Student: What surface does this minibinder cover?

Tutor: A largely hydrophobic, helical face of a glycine zipper family protein from Bacteroidota, bordered by lysines and arginines. Nothing here is measured in a lab: structures and outcomes alike are predicted.

Student: The target sequence is: MKTLKDALNYFESLKAKTTNQSEIRVCDQFIYILSALKAREFSHVEMQSIEAELERLNLESNPNNRKRGLKKALNQFEKYLKDTFSLTPKGYYIRMGISAGAAFGVVAGILMGGHFERSLGISFGVAFGMLAGMLVGRYMDAQAKTQGRVL

The 93-residue starting binder is: SSPPSPSRFKSYKKQSKKSIREIKEKGRKSEIAQDFFEDMLKDDDDNDPLNDFINHVAADVGDDDDEGEKETLKILNNTLLIFFSLVDFLDSL

The predicted pose of the binder on its target:
Amino acid sequence: MKTLKDALNYFESLKAKTTNQSEIRVCDQFIYILSALKAREFSHVEMQSIEAELERLNLESNPNNRKRGLKKALNQFEKYLKDTFSLTPKGYYIRMGISAGAAFGVVAGILMGGHFERSLGISFGVAFGMLAGMLVGRYMDAQAKTQGRVL
Amino acid sequence: SSPPSPSRFKSYKKQSKKSIREIKEKGRKSEIAQDFFEDMLKDDDDNDPLNDFINHVAADVGDDDDEGEKETLKILNNTLLIFFSLVDFLDSL
Repeated sequence: MKTLKDALNYFESLKAKTTNQSEIRVCDQFIYILSALKAREFSHVEMQSIEAELERLNLESNPNNRKRGLKKALNQFEKYLKDTFSLTPKGYYIRMGISAGAAFGVVAGILMGGHFERSLGISFGVAFGMLAGMLVGRYMDAQAKTQGRVL
Repeated sequence: SSPPSPSRFKSYKKQSKKSIREIKEKGRKSEIAQDFFEDMLKDDDDNDPLNDFINHVAADVGDDDDEGEKETLKILNNTLLIFFSLVDFLDSL
């Protein structure tokens, strides 16, 4: 896996050969990201960095755990793009916000549940937490989009 | 205090997706809610916010027996209804 084009061809081929829906979804996400990168103007140094990271992911190495390996590679590549270029896929911050909001919401609901019905307290805590997380995430995604940082 | 069994997790996720689809069909369509529906209904077994939501709730309730499982499902469904009611309220402002 040496170029963006090689990586795109690999994932399009893998998608056509697999019937596993989880693998198809990972392939679709990789194809989306790689196509977005191909449409952007990168310097030769930047492109070499991207292609070196693709090679580091070792995408072809283990067919027995391919779904798990591909998902791990996708997460690593998304983190690389965020850390190196401040680029994120659509909805990245919304997803992070909802997950963090649910976690905080459970804690808040447990603390409030000691004063009234526990199950209802947890339900409200999680719902409000997810709402707050979603709103913060929408704001951060919108800021990234305005700054041209969305893939 | 422990994650649910794989079979219970799959059941919770299936029921939660069913609840989300029913809310989507009956509810008013807002742009805010549409992004959330699309994210929560994606068939992604890892890093999915729906997975995190279910795991946080199930771990807190302790779903070792049928009463814990029933309570977990009640909380999951109530949370989704409350959440989408809040989104609808915000969208009406």

What do I32V and I75A do in the first round?

Tutor: Predicted affinity decreases sharply. Originally, binder I32 in helix 2 touches target M134 and R138, and binder I75 in helix 4 touches target S119 and I122. Both mutations remove hydrophobic bulk, but no reliable pose remains to show which matters.

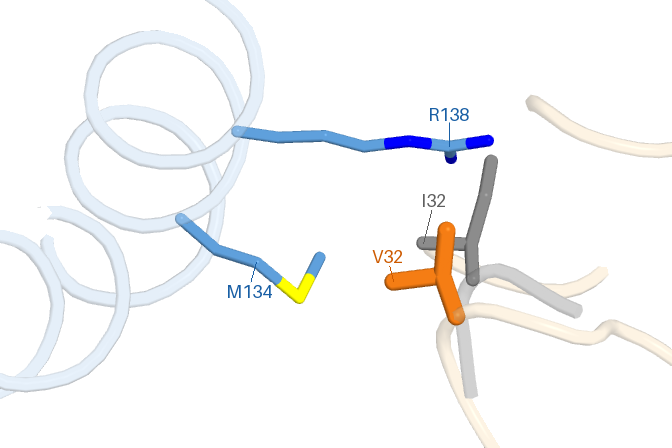
I32V beside target M134 and R138, with the old side chain gray, the new orange and target residues blue. Each close-up shows one of several predicted models, with close polar atoms joined by dashes; some don't hold up in repeat predictions, and the text doesn't count them.

Student: And I32T with L86W?

Tutor: That is a far poorer predicted binder, with no dependable placement. L86 in helix 4 normally nestles against target A127, F128 and L131. Tryptophan may crowd them, though I32T could also contribute.

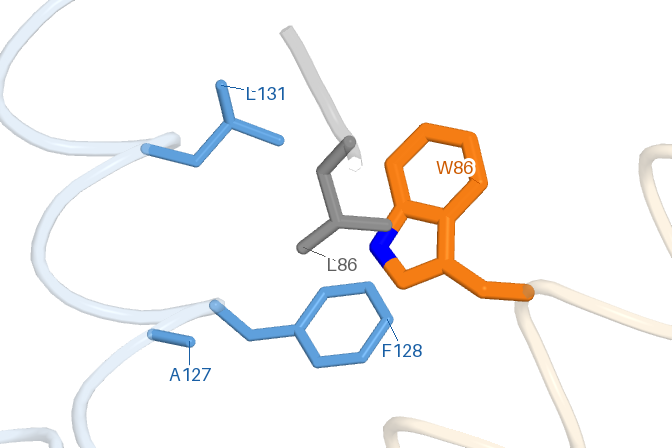
L86W overlaid on the earlier pose, near target A127, F128 and L131.

Student: What about D44N and D60A?

Tutor: The modelled interface improves, making this the incumbent. Binder loop residue 44 has little contact either way. In helix 3, D60 lies against target V106 and I110, whereas A60 makes a backbone hydrogen bond to target R118. Removing charge from a greasy patch plausibly helps, but neither mutation is isolated.

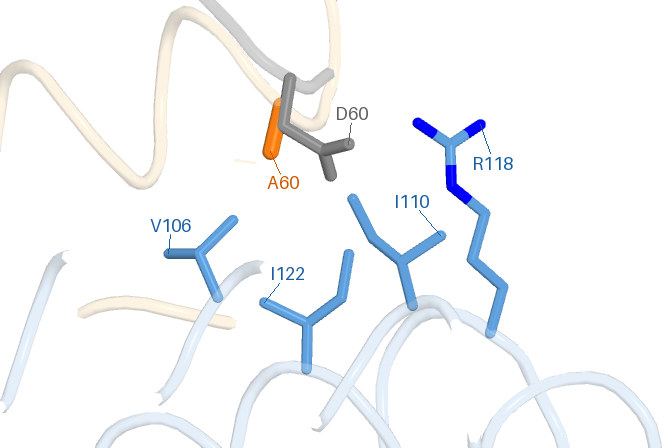
D60A among target V106, I110, R118 and I122.

Student: How do I32L and D45E fare?

Tutor: They come out about level, so the incumbent stays. Leucine preserves isoleucine's contacts. In the loop, E45 keeps the salt bridge to target K71 and also reaches target R25 and S22, without evident benefit.

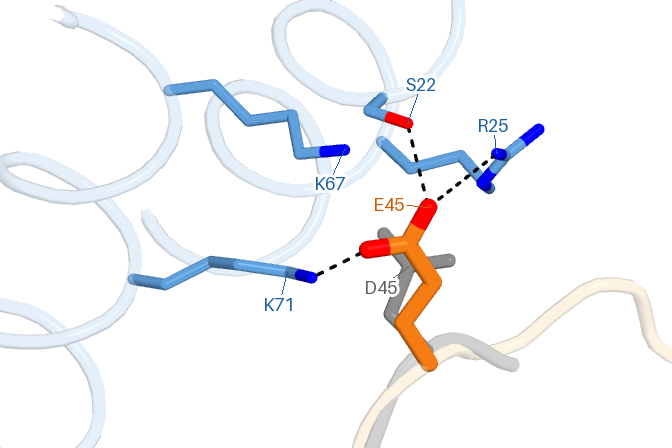
D45E with target S22, R25, K67 and K71.

Student: What follows from H56V and I75T?

Tutor: The modelled interface deteriorates badly, leaving the pose uncertain. In the incumbent, H56 in helix 3 rests on target A102 and A103. Branched valine may suit that helix poorly, or threonine may offer target I122 too little hydrophobic surface.

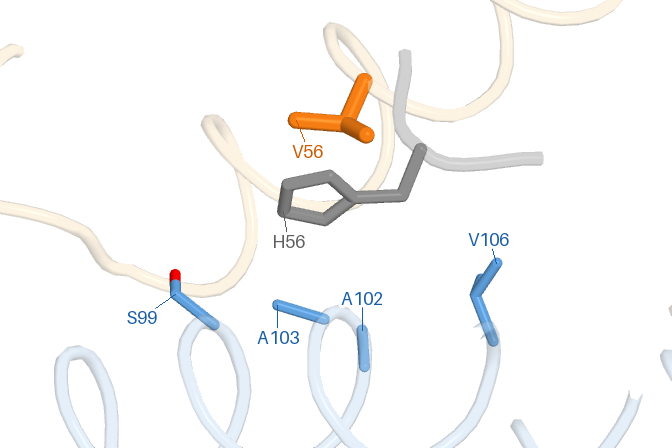
H56V overlaid on the earlier pose, near target A102 and A103.

Student: Take I32D, F36W and K74T together.

Tutor: Predicted affinity hardly moves, and none is kept. D32 loses steady contact, and T74 drops a faint one with target S119. Binder residue 36, in helix 2, trades target I98 and M130 for I94 and R138 while keeping M134. Its larger ring may compensate for the missing isoleucine.

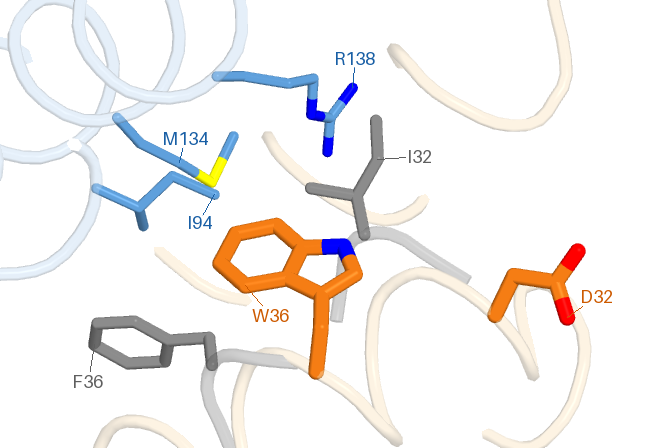
F36W and I32D near target I94, M134 and R138, with the old binder overlaid on the new pose.

Student: And N78T, F83M and L86Y?

Tutor: This variant comes out far behind and cannot be placed reliably. The incumbent's N78 only grazes target S123, but its F83 sits among target A127, M130, L131 and M134. Losing that ring, or adding a hydroxyl at binder position 86, could disturb helix 4's nonpolar packing.

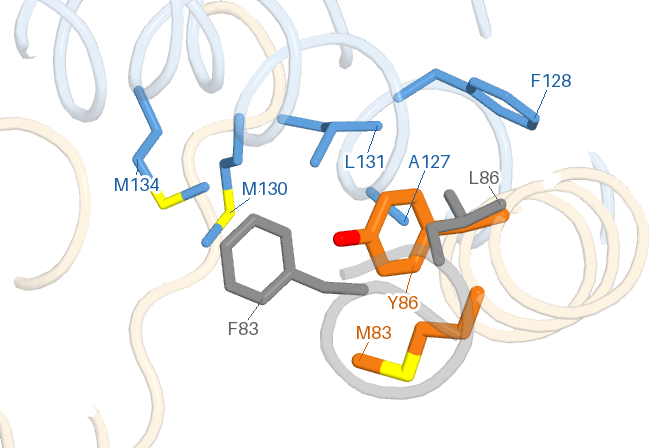
F83M and L86Y overlaid on the earlier pose, near target F128, M130, L131 and M134.

Student: What about D43E, P49A and L86P?

Tutor: A much weaker binder is expected, with no trustworthy pose. Beforehand, binder D43 pairs with target R25, and binder P49 meets target R95 and I98. Proline at 86 probably disrupts helix 4, although the other mutations may share the cost.

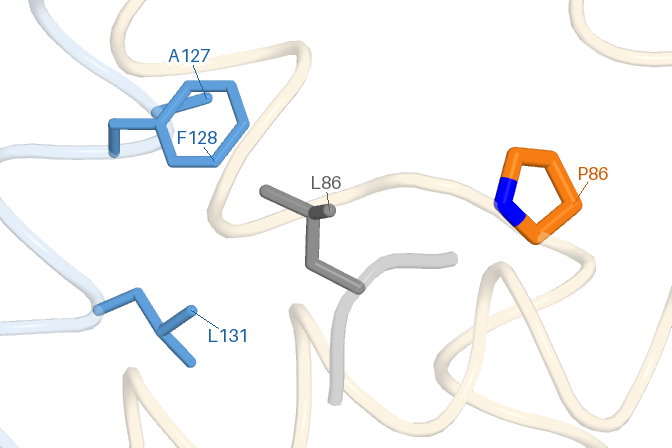
L86P overlaid on the earlier pose, beside target A127, F128 and L131.

Student: How does the round with D46A, H56N and I75W go?

Tutor: Predicted affinity decreases steeply. A46 settles against target N75, N56 keeps target A103 but loses A102, and W75 still meets target S119 and I122. Tryptophan may fit awkwardly, but these contacts do not explain so large a drop.

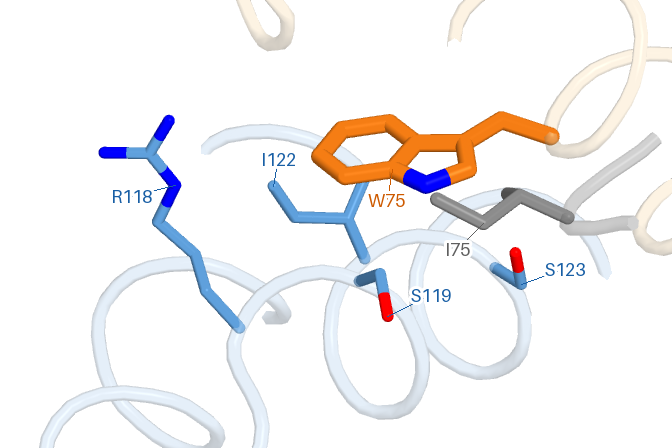
I75W with target R118, S119, I122 and S123.

Student: And T79N with F83N?

Tutor: The pair falls far behind in the prediction, without a credible pose. The incumbent's T79, in helix 4, touches target V126 and A127 and hydrogen-bonds to the backbone of target S123. Burying polar amides against this greasy stretch is probably costly.

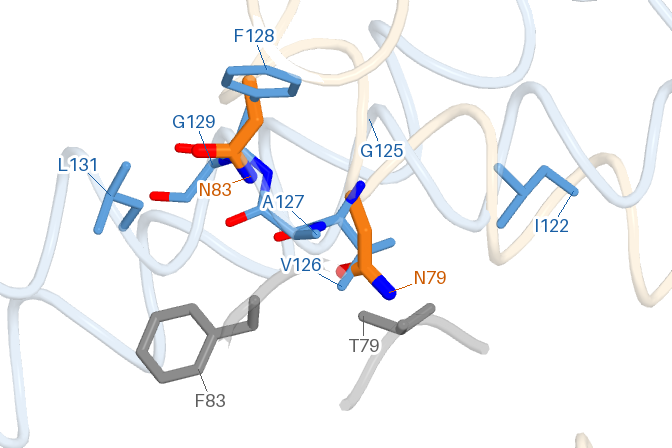
F83N and T79N overlaid on the earlier pose, near target V126, A127 and L131.

Student: What do K14E and T79S do?

Tutor: The prediction is essentially unchanged, and the incumbent stands. Binder residue 14, in helix 1, has no steady contact either way. S79 loses target A127 but retains V126 and the hydrogen bond, suggesting threonine's methyl is dispensable.

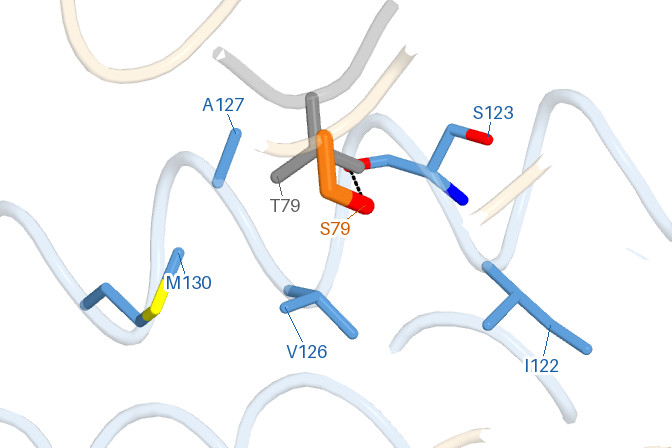
T79S beside target S123, V126 and A127.

Student: How about D45N and I82T?

Tutor: They give a far poorer predicted binder whose position is unresolved. D45N removes the charge that pairs with target K71, while I82T puts a hydroxyl where helix 4 meets target S123, F124 and A127. Either could be responsible.

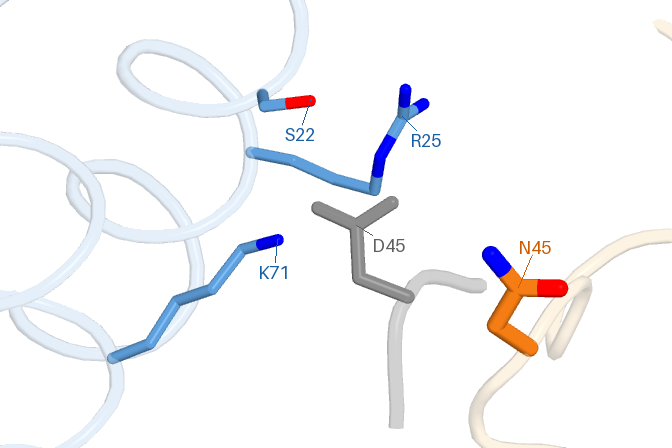
D45N overlaid on the earlier pose, near target S22, R25 and K71.

Student: And I32W with H56A?

Tutor: This comes out ahead in the prediction and becomes the incumbent. W32 keeps target R138 but loses M134, which binder V87 now touches. A56 only brushes target A102 and V106. A small side chain may let helix 3 sit more comfortably, though the credit cannot be divided.

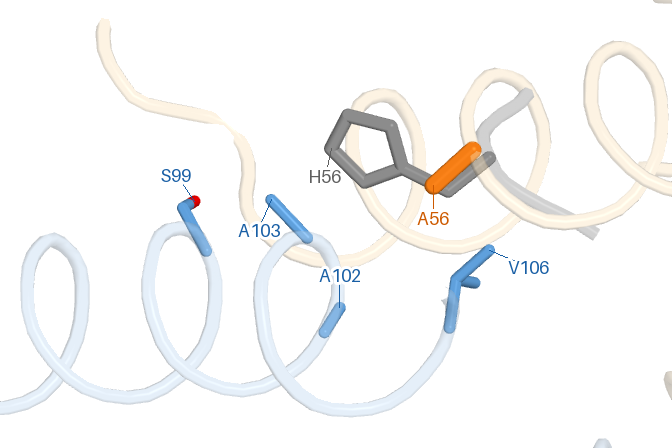
H56A with target S99, A102, A103 and V106.

Student: What happens with I82M and V87L?

Tutor: The modelled interface deteriorates, so both are dropped. M82 holds target S123 and F124 but loses A127, while L87 touches target M134 as valine does. Binder F36 and D45 also lose contacts. Shape seems to matter even among hydrophobic residues.

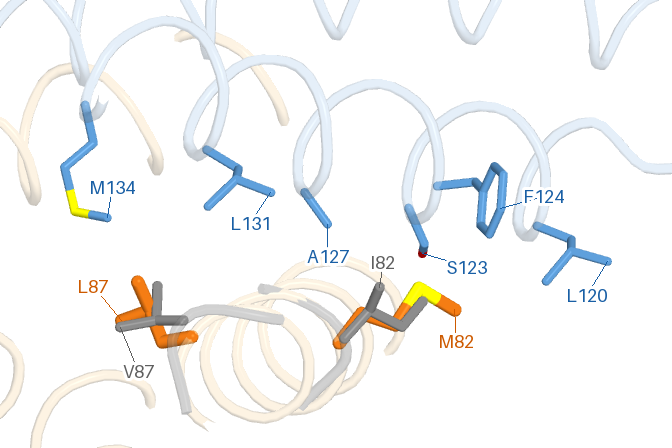
I82M and V87L near target S123, F124, A127 and M134.

Student: And P49D with T79A?

Tutor: Predicted affinity decreases greatly. In helix 3, D49 exchanges proline's contacts with target R95 and I98 for a hydrogen bond to target S99. A79 keeps target V126 but shifts from A127 to S123. Lost nonpolar packing at either site may be the cause.

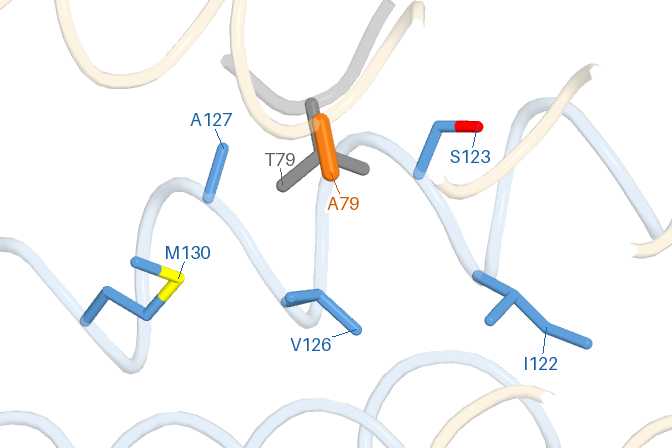
T79A beside target S123, V126 and A127.

Student: What of N47Q, D52L and F53W?

Tutor: This is expected to be a weaker binder than the incumbent. Q47 loses marginal loop contacts, and L52 gives up aspartate's hydrogen bond to target S99. Next to it in helix 3, W53 keeps target M130 but swaps V126 for A102. The missing bond or the added bulk could account for it.

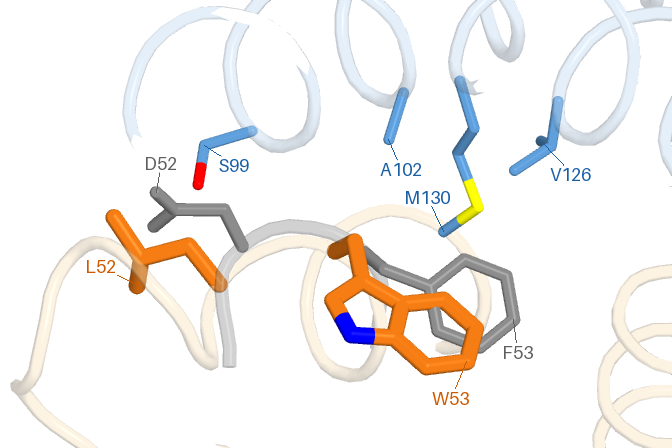
F53W and D52L with target S99, A102, V126 and M130.

Student: How do W32I, D39I and N44D fare?

Tutor: Predicted affinity increases, and all are kept. I32 reaches target M134 and L135 as well as R138, while D44 stays peripheral. In helix 2, D39 has no steady contact, but I39 lies against target I94, R95 and I98, plausibly covering exposed hydrophobic surface. Binder E31 also gains a salt bridge to target R138. No single mutation can claim the gain.

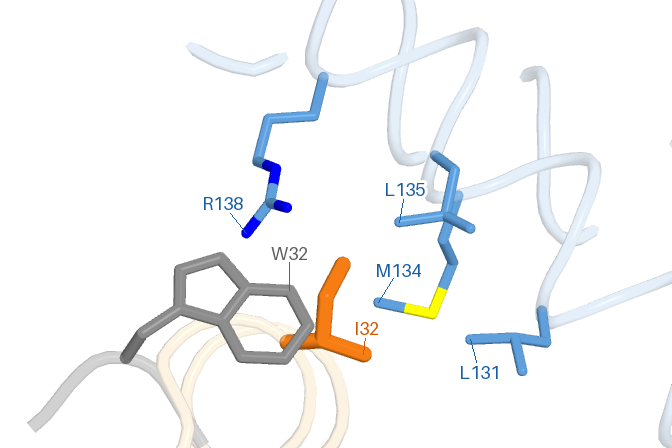
W32I near target M134, L135 and R138, with the old binder overlaid on the new pose.

Student: Which design is best overall?

Tutor: This one, a far better predicted binder than the start, with a confidently modelled interface. Its net mutations are D39I, H56A and D60A: SSPPSPSRFKSYKKQSKKSIREIKEKGRKSEIAQDFFEIMLKDDDDNDPLNDFINAVAAAVGDDDDEGEKETLKILNNTLLIFFSLVDFLDSL

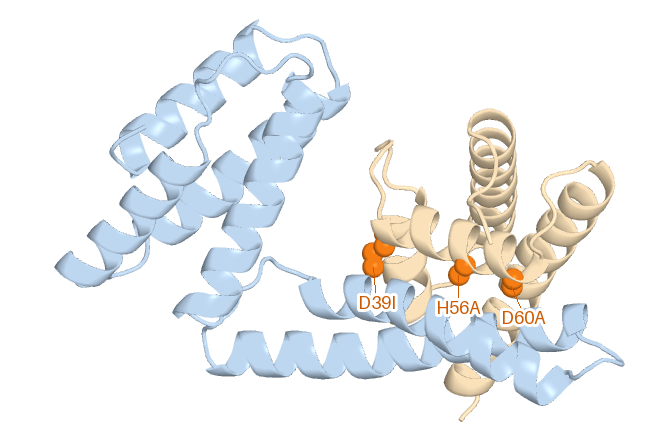
The final complex, with the target pale blue, the binder pale orange and side chains that differ from the start as orange spheres.

Student: So what does this target want from a binder?

Tutor: The predictions favor a hydrophobic stripe on helix 4, made of I75, I82, F83 and L86, along the target's S119 to M134, with threonine or serine at binder position 79. On helix 2 they favor I39 and an aromatic residue at 36, while 32 is more permissive. On helix 3 they favor P49 and F53 for packing, D52 for its hydrogen bond, and alanines at 56 and 60. An acidic binder loop complements target R25, K67 and K71.

Because the mutations come in groups, individual preferences are inferences. Still, the predictions argue against charge beside target V106 and I110, proline within helix 4, and shrinking, enlarging or adding polarity to that helix's hydrophobic stripe.